# Nanobody edits against a Sel1 repeat family protein

Target, a Sel1 repeat family protein: MDYVLRRREPEASNTSDAAVADNPRQTAQWLLACAAQGELEAQALLGQILLDGHGIQRDPALARRWFSIAAARGHSMAINMLGRCHEHGWGGATDLPAALNCYQSAAAKGLDWAMYNQANLLATGRAGVVDLAQAFCLYQQAAELGHAKSMNLLGRFYEEGTVVLADPQTALEWFRRSAEGGDFRGQFSYAGRLLEQGDLTGAISWFNTALATGNLNFLRSASRTLQGLNHPELYDISQRYAQRTAELESSV

Starting nanobody, numbered sequentially: QVQLVESGGGLVQSGDSLRLSCTASGRSFLSLTMGWYRQAPGKRRELVADITFLGSTNYADSVKGRFTISRDNTKDTVYLQMNSLKPEDTAVYYCNAYEVFQKENYWGKGTQVTVSS

Modelled complex:
Amino acid sequence: MDYVLRRREPEASNTSDAAVADNPRQTAQWLLACAAQGELEAQALLGQILLDGHGIQRDPALARRWFSIAAARGHSMAINMLGRCHEHGWGGATDLPAALNCYQSAAAKGLDWAMYNQANLLATGRAGVVDLAQAFCLYQQAAELGHAKSMNLLGRFYEEGTVVLADPQTALEWFRRSAEGGDFRGQFSYAGRLLEQGDLTGAISWFNTALATGNLNFLRSASRTLQGLNHPELYDISQRYAQRTAELESSV
Amino acid sequence: QVQLVESGGGLVQSGDSLRLSCTASGRSFLSLTMGWYRQAPGKRRELVADITFLGSTNYADSVKGRFTISRDNTKDTVYLQMNSLKPEDTAVYYCNAYEVFQKENYWGKGTQVTVSS
């Protein structure tokens, strides 16, 4: 939806839905019309609401087609989302080489999320090729653009000495920036480094922050890590991690 | 990356009005659901209002009828018009952007609003 077009008071013939401007169904109908008229941003947004079923019946196959239309016109986020469709099998079959190609194209256009996604495939080899040096460079480019998840992964490269000489101080700074940028894995990493430095209060504060937003996969791993430390002063936070993990498992 | 810059905070008296602004950059503004959160000392950050990229608004009960969220897509800016301010509205107000493709939250640095009696 382009609120600018509606803020200038629509022509009388277009519609007078100001009283229902916030109706998701009517907004989805507007996006359909704009996308059909060739509005590039509307084509990408239509793909997203179809994927989510927001204001419109969920239809991943149609979402993938609209992402493809916008991607063919150079829309960098649509290219990235088409790659996500290929990676996760949304609206079609999984095709990891095609996902890698999409991410590479969107990353070349400067999209930080595409750099992160391309680097993940190169670092894991899931698309059939491992290239840790290129993954490092892509994480660094995304991190310099402010991408918090890439900052955490970049910190891991410096911590472990992967394709670069190990540098714990550089790792610490990237973990701090990742944590402040809102990445729960970075928050957990940074909390761990504060704990090693003896800053228990700061560590617990960041462990709590990561707990609030962490997903199930993170919480399973983080809970086991905290329990394995057997640190008496971390008992309460460790129990909260275990409890939250159990809550998310039972709601599936 | 989405960058958010807030402005318009300050010290006012009870019953006064303030208008907060937040300008977004780094992504298409149409892909952002914009919102305002606030945090008083010793309290957790709480939602004040948001406005989705599809146009839906939502308000905390404590501000309904007094606060209005709006957005100007030509300036990539969201506004919070705060009327009939009360001392309990005193807080740091944070701009928030939820990017709908990646489903990620971005935060501004915050602007202080202080309401004296």
């Amino acid at each position: 939806m382009d609120y600018v077009l509606r803020r200038r008071e629509p022509e009388a013939s277009n519609t007078s839905d100001a009283a229902v401007a916030d109706n998701p169904r009517q907004t989805a109908q507007w996006l359909l019309a704009c996308a059909a008229q060739g509005e590039l941003e509307a084509q990408a947004l239509l793909g997203q609401i179809l994927l989510d079923g927001h204001g419109i019946q969920r239809d991943p196959a149609l979402a993938r087609r609209w992402f493809s239309i916008a991607a063919a016109r150079g829309h960098s986020m649509a290219i990235n989302m088409l790659g996500r469709c290929h990676e996760h099998g949304w609206g079609g079959a999984t095709d990891l080489p095609a996902a890698l190609n999409c991410y590479q194209s969107a990353a070349a256009k400067g999209l930080d999320w595409a750099m992160y996604n391309q680097a993940n495939l190169l670092a894991t080899g899931r698309a059939g090729v491992v290239d840790l040096a290129q993954a490092f460079c892509l994480y660094q480019q995304a991190a310099e653009l402010g991408h918090a998840k890439s900052m955490n992964l970049l910190g891991r490269f410096y911590e472990e000495g992967t394709v670069v000489l190990a540098d714990p101080q550089t790792a610490l700074e990237w973990f701090r920036r990742s944590a402040e940028g809102g990445d729960f894995r970075g928050q957990f990493s940074y909390a761990g480094r504060l704990l090693e430095q003896g800053d228990l209060t700061g560590a617990i504060s960041w462990f709590n922050t990561a707990l609030a937003t962490g997903n199930l996969n993170f919480l399973r791993s983080a809970s086991r890590t905290l329990q394995g430390l057997n640190h008496p002063e971390l008992y309460d936070i460790s129990q909260r991690y275990a409890q939250r993990t159990a809550e998310l498992e039972s709601s599936v | 990356q989405v960058q958010l810059v807030e402005s318009g905070g300050g010290l006012v008296q009870s019953g006064d009005s303030l208008r907060l602004s937040c300008t977004a950059s780094g992504r298409s503004f149409l892909s952002l659901t914009m919102g305002w959160y606030r945090q008083a000392p010793g309290k957790r950050r709480e939602l004040v209002a948001d406005i989705t990229f599809l146009g839906s608004t939502n308000y905390a009960d404590s501000v309904k009828g007094r606060f209005t969220i709006s957005r100007d897509n030509t300036k990539d800016t969201v506004y919070l018009q705060m009327n009939s301010l009360k001392p309990e509205d005193t807080a740091v107000y944070y701009c928030n952007a939820y990017e709908v493709f990646q489903k990620e939250n971005y935060w501004g640095k915050g602007t202080q609003v202080t309401v004296s009696s």

All structures and effects of edits were computed predictions, not measurements.

## Variant 1: Q102P

Gln102, in the binder's CDR3, lay against target Met77 and Trp113. The effect of Q102P on predicted target engagement was a large reduction from the starting design, which remained the incumbent. No reliable pose emerged. Proline may have distorted the loop, since it restricts the backbone and lacks an amide hydrogen.

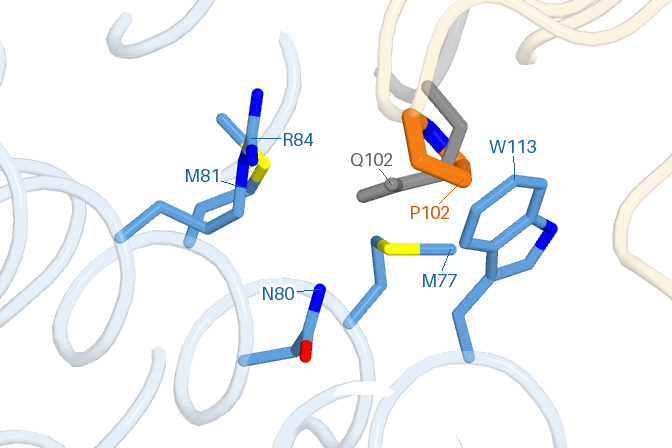
Q102P overlaid on the earlier pose near target Met77 and Trp113, with the old side chain gray, the new one orange and target residues blue. The close-ups each come from a single predicted structure, whose polar contacts are dashed; only those that persist from model to model count as bonds in the text.

## Variant 2: L54V

Binder Leu54, in CDR2, touched target Thr27. With L54V, binding was expected to stay about level, and the incumbent was retained. In a shifted pose, valine met target Thr27 and Trp30, suggesting that a smaller aliphatic group could also serve this helical patch.

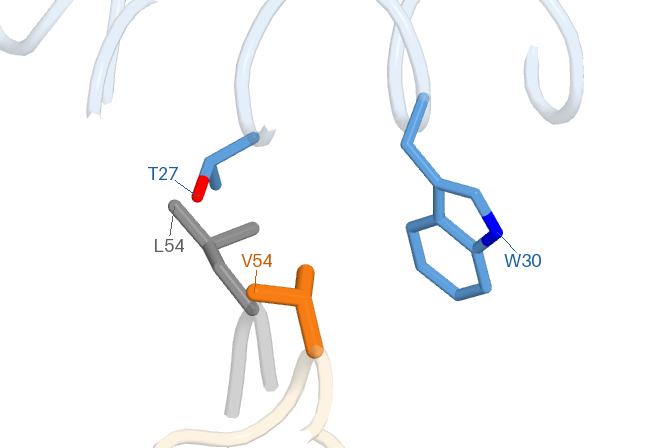
L54V beside target Thr27 and Trp30, with the old binder overlaid on the new pose.

## Variant 3: T52S, F101Y, Q102Y

Binder Thr52 (CDR2) had no stable contact. In CDR3, Phe101 sat against target Ala44, Leu45, Gln48, Met77 and Met81, and Gln102 against target Met77 and Trp113. The modelled grip tightened, and this variant became the incumbent.

The pose shifted. Tyr101 kept the ring's contacts and hydrogen-bonded to the backbone of target Leu45. Tyr102 added packing against target Arg84 and hydrogen bonds to Asn80 and Asn117, while binder Ser52 only grazed target Asp22. The tyrosines plausibly helped by pairing nonpolar packing with polar anchoring, though no edit was isolated.

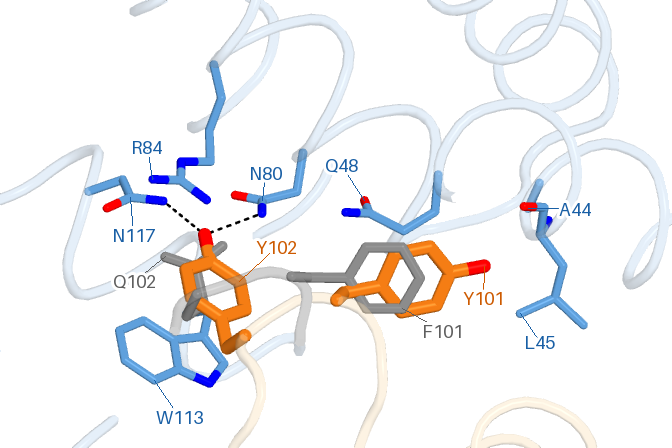
F101Y and Q102Y among target Leu45, Asn80, Arg84, Trp113 and Asn117.

## Variant 4: V100I, Y101F, Y102L

In the binder's CDR3, Val100 brushed target Leu45 and Gln48, while Tyr101 and Tyr102 made the contacts just described. These edits reduced predicted engagement relative to the incumbent.

Ile100 settled against target Leu45 and Gln48, and Phe101 additionally reached target Phe67. Leu102 kept only target Met77 and Trp113. Both tyrosines' hydrogen bonds disappeared, and the extra nonpolar contact apparently did not compensate.

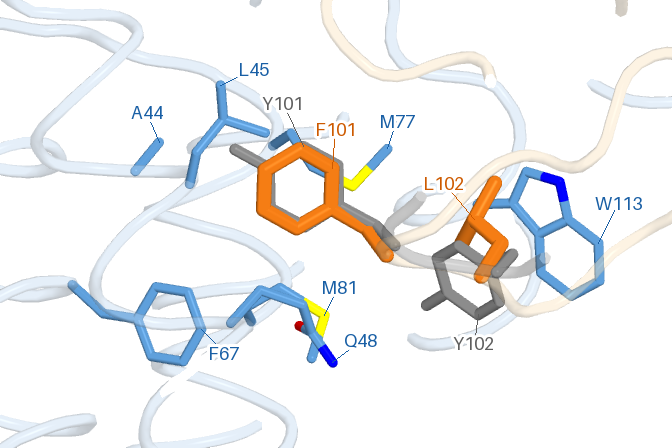
Y101F and Y102L near target Leu45, Phe67, Met77 and Trp113.

## Variant 5: N96R, Y98E, Y102L

Binder Asn96 and Tyr98 (CDR3) had no consistent partners, whereas Tyr102 hydrogen-bonded to target Asn80 and Asn117. Once these edits were made, binding was expected to fall below the incumbent's.

Arg96 and Glu98 found no partners either. Leu102 touched target Arg84 and Trp113 but could not supply the hydrogen bonds. That loss was a likely cause, although the new charges may also have mattered.

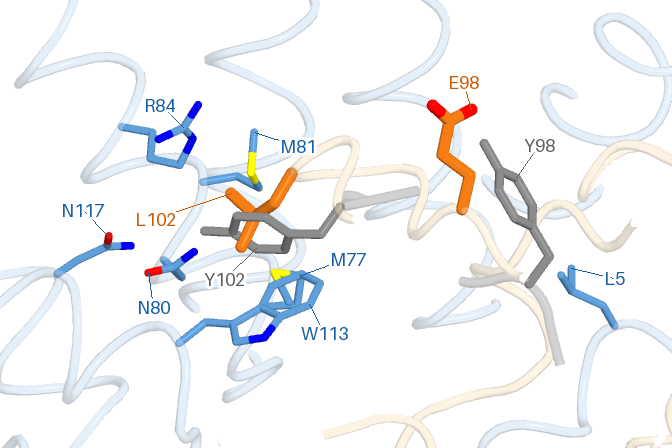
Y102L and Y98E with target Asn80, Arg84, Trp113 and Asn117.

## Variant 6: R27K, S52G, F53T

Binder Arg27 (CDR1) touched target Met77 and formed a salt bridge with Asp112. In CDR2, Ser52 grazed target Asp22, and Phe53 covered target Thr27, Trp30 and Leu31. The predicted grip loosened sharply.

Lys27 kept only the salt bridge, Gly52 made no stable contact, and Thr53 merely skimmed target Leu45. As the pose shifted, binder Gln1 also lost target Asp112 and Leu145. Removing hydrophobic bulk at position 53 may have contributed.

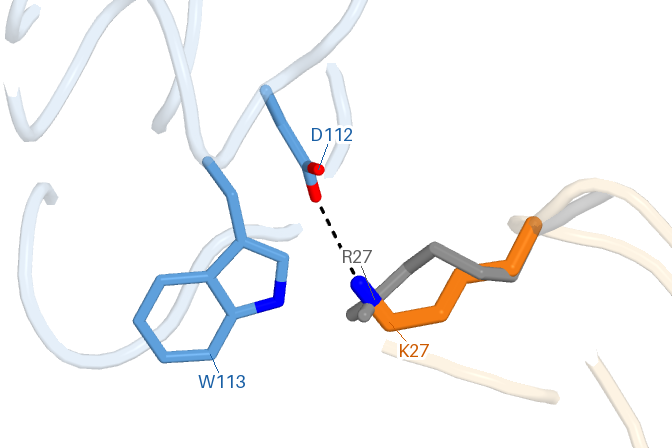
R27K near target Asp112 and Trp113, with the old binder overlaid on the new pose.

## Variant 7: F53I, L54I, V100H

Binder Phe53 and Leu54 shared the target patch around Thr27 and Trp30, and binder Val100 brushed target Leu45 and Gln48. Predicted engagement improved, making this variant the incumbent.

Ile53 contacted target Thr27 and Leu31, and Ile54 spanned target Gln26, Thr27 and Trp30. His100 remained marginal. In the adjusted pose, binder Ser31 gained target Glu41 and Leu45, and binder Asp50 gained target Val20, though Tyr101 lost target Met81. The branched isoleucines may have seated CDR2 better, but the edits' effects were not separated.

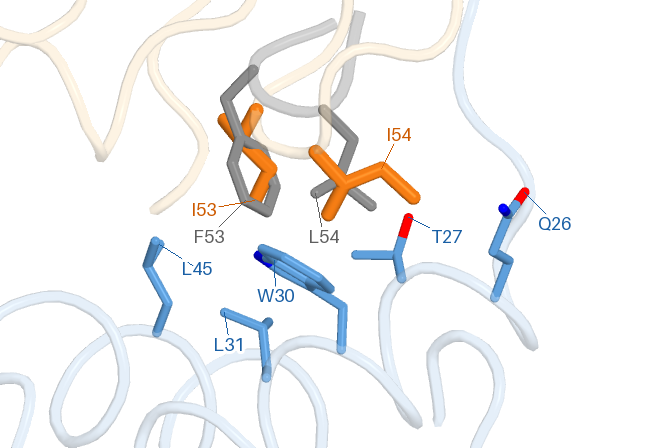
L54I and F53I beside target Gln26, Thr27, Trp30 and Leu31.

## Variant 8: T33S

Binder Thr33 (CDR1) rested on target Ala19. After T33S, binding was expected to roughly match the incumbent's, and the edit was not kept. Serine, lacking the methyl group, lost that contact, which therefore seemed to contribute little.

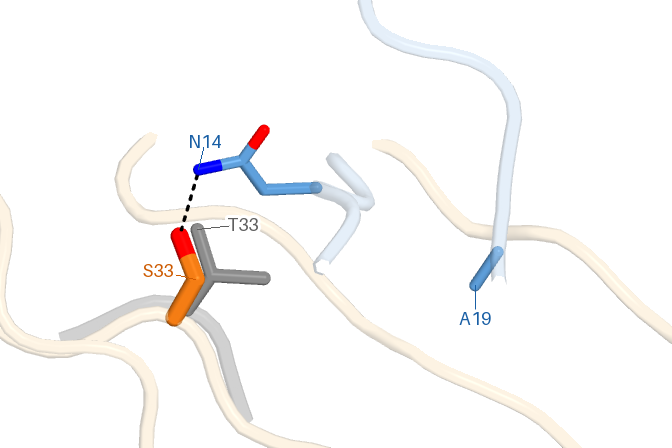
T33S near target Asn14 and Ala19.

## Variant 9: T33V, D50L, Y101T

Binder Thr33 touched target Ala19, and Asp50 (CDR2) hydrogen-bonded to the backbone of target Val20 and Ala21. Binder Tyr101 lay against the target helices, bonding to their Glu41 and the Leu45 backbone. The modelled grip became far looser.

Val33 grazed target Ala18 and Ala21, and Leu50 moved to target Asp17. Thr101 touched target Gln48, Met77 and Met81 without hydrogen bonds. Losing polar anchors on both loop and helix probably explained the drop.

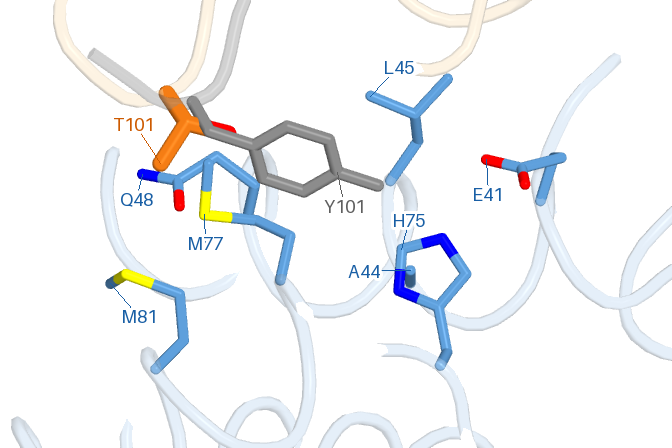
Y101T among target Glu41, Leu45, Gln48, Met77 and Met81.

## Variant 10: L30P, Y102F, Y106S

Binder Leu30 (CDR1) touched target Glu41, Tyr102 bonded to target Asn80 and Asn117, and Tyr106 (CDR3) had no stable contact. The combined effect on computed engagement was a reduction.

Phe102 preserved the ring's packing but lost the hydrogen bonds. Pro30 and Ser106 made no lasting contact, and binder Ser28 stopped packing against target Glu41. The missing hydroxyl or a disturbed CDR1 could each have been responsible.

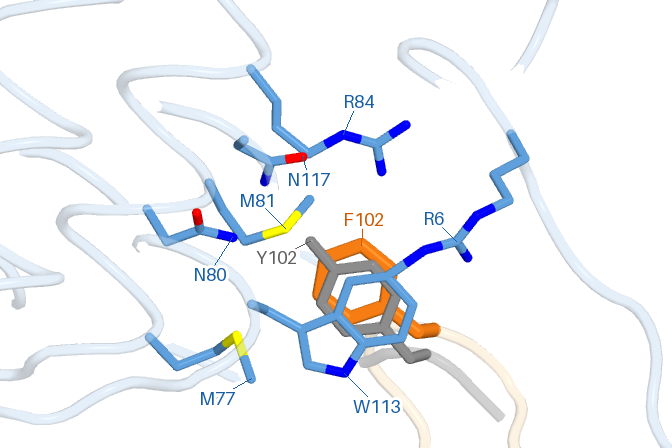
Y102F beside target Asn80, Arg84, Trp113 and Asn117.

## Variant 11: R27F, H100Q, Y101I

Binder Arg27 paired with target Asp112, His100 skimmed target Leu45 and Gln48, and Tyr101 anchored at target Glu41 and Leu45. With these substitutions, binding was expected to drop far below the incumbent's. The pose was too uncertain to assign contacts. Removing both the positive charge and a hydrogen-bonding ring was a plausible cause.

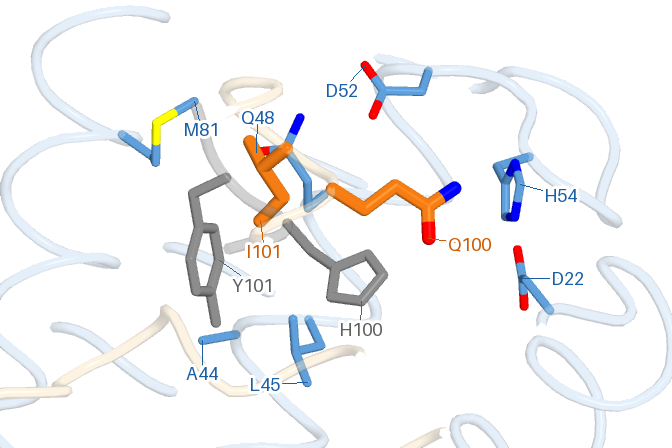
Y101I and H100Q overlaid on the earlier pose near target Ala44, Leu45 and Gln48.

## Variant 12: D50Y, I54F, T57Y

In the binder's CDR2, Asp50 held target Val20 and Ala21, Ile54 met target Gln26, Thr27 and Trp30, and Thr57 grazed target Ala21. The predicted grip slackened greatly. No dependable pose was available to explain this, though the added aromatic rings may have crowded the interface.

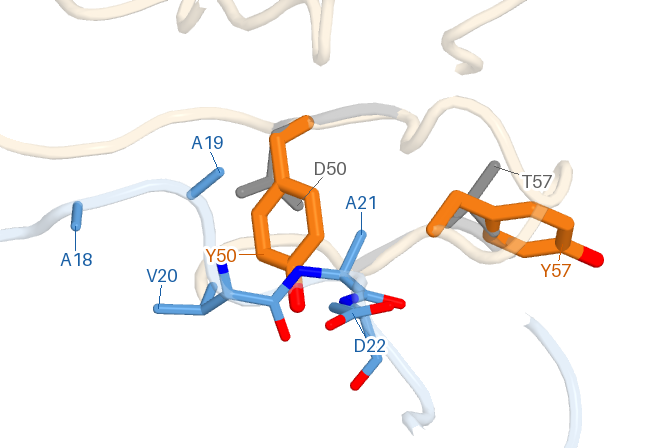
D50Y and T57Y overlaid on the earlier pose along target Ala18 to Asp22.

## Variant 13: N58V

Binder Asn58 (CDR2) lay against target Val20 and Ala21. N58V improved predicted engagement and was carried into the incumbent. The pose shifted, but valine touched the same residues. Their nonpolar side chains probably suited it better than an amide, which is costly to bury without a hydrogen-bond partner.

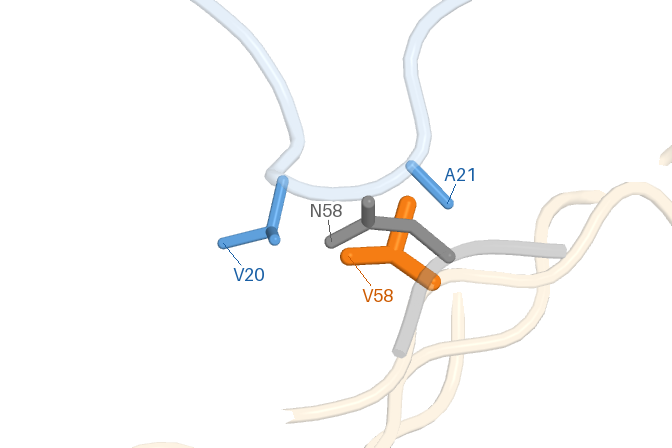
N58V beside target Val20 and Ala21.

## Variant 14: D50W

Binder Asp50 contacted target Val20 and Ala21, hydrogen-bonding to the latter's backbone. With D50W, binding was expected to decrease.

Tryptophan touched target Ala18, Ala21 and Asp22 without that bond. Binder Ser52 lost target Ala21, and binder Ser56 lost its hydrogen bond to target Asn23. The bulky ring seemingly disrupted CDR2's fit along this loop.

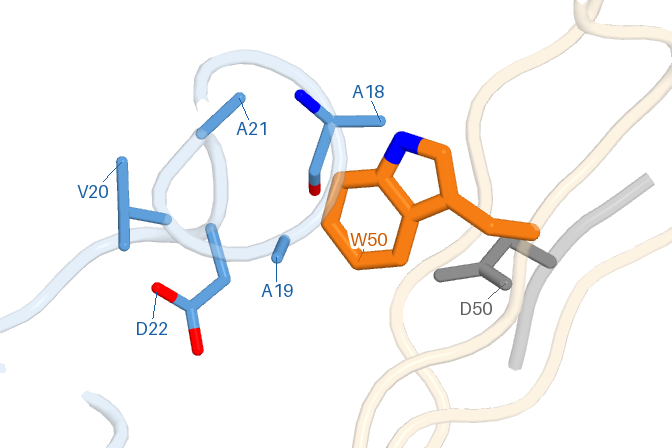
D50W along target Ala18 to Asp22.

## Variant 15: Y102I

Binder Tyr102 lay against target Met77, Arg84 and Trp113 and bonded to Asn80 and Asn117. The modelled grip of the Y102I variant loosened.

Isoleucine kept only target Met77 and Trp113, and binder Ser28 and Ser31 also lost packing. This lone edit supported tyrosine's value here, probably through its reach and hydroxyl.

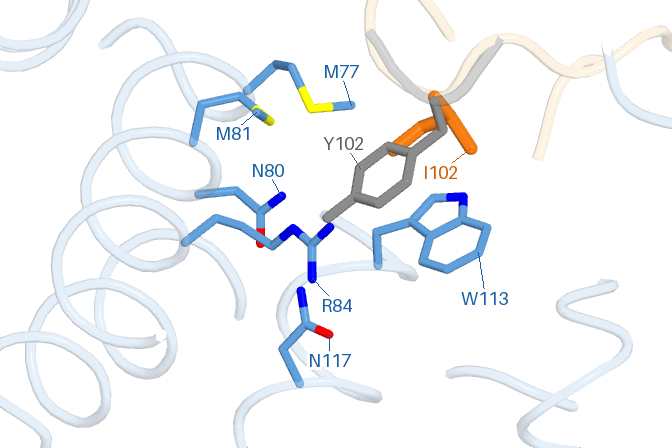
Y102I among target Met77, Asn80, Arg84, Trp113 and Asn117.

## Variant 16: D50Y, Y98L, Y101S

Binder Asp50 held target Val20 and Ala21, and Tyr101 anchored at target Glu41 and Leu45. Binder Tyr98 by now touched target Ser16, Ala18 and Ala19, bonding to the Ser16 backbone. Predicted engagement was greatly reduced.

The binder adopted a different pose. Tyr50 bonded to the backbone of target Ala123 and touched Val130 and Leu132, while binder Leu98 and Ser101 only brushed the area around target Thr124. The original site had probably lost too many anchors.

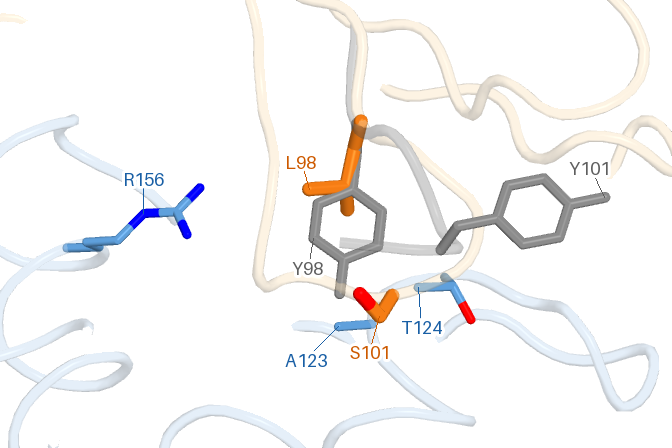
Y101S and Y98L near target Ala123, Thr124 and Arg156, with the old binder overlaid on the new pose.

## Final design: T52S, F53I, L54I, N58V, V100H, F101Y, Q102Y

Variant 13 was the best overall, with predicted binding far better than the start's.

Final sequence: QVQLVESGGGLVQSGDSLRLSCTASGRSFLSLTMGWYRQAPGKRRELVADISIIGSTVYADSVKGRFTISRDNTKDTVYLQMNSLKPEDTAVYYCNAYEHYYKENYWGKGTQVTVSS

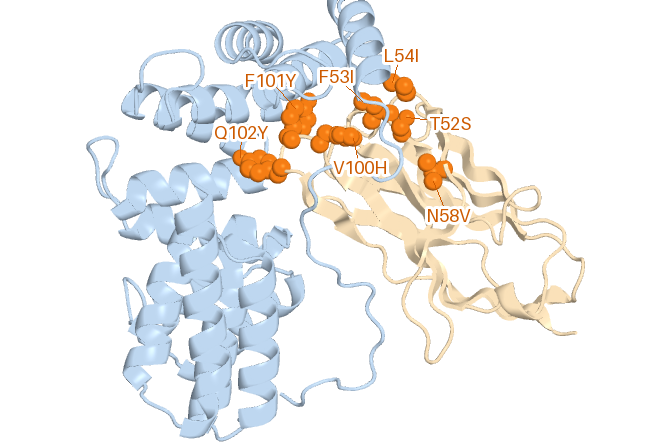
The final complex, with the target pale blue, the binder pale orange and side chains differing from the start as orange spheres.

The predictions favored tyrosines at binder positions 101 and 102, packing against the target helices while hydrogen-bonding to Glu41, the Leu45 backbone, Asn80 and Asn117. In CDR2 they favored compact, polar Asp50 against the target loop's backbone, nonpolar Val58 beside target Val20 and Ala21, and aliphatic side chains at 53 and 54. The best design also kept binder Arg27 and Lys103 paired with target Asp112 and Asp52, and binder Tyr98 on the target loop, though none was tested alone.

The predictions disfavored proline or isoleucine at 102 and tryptophan at 50. Combinations that removed either anchoring tyrosine, put other large hydrophobic residues at 50, or placed threonine at 53 also fared poorly.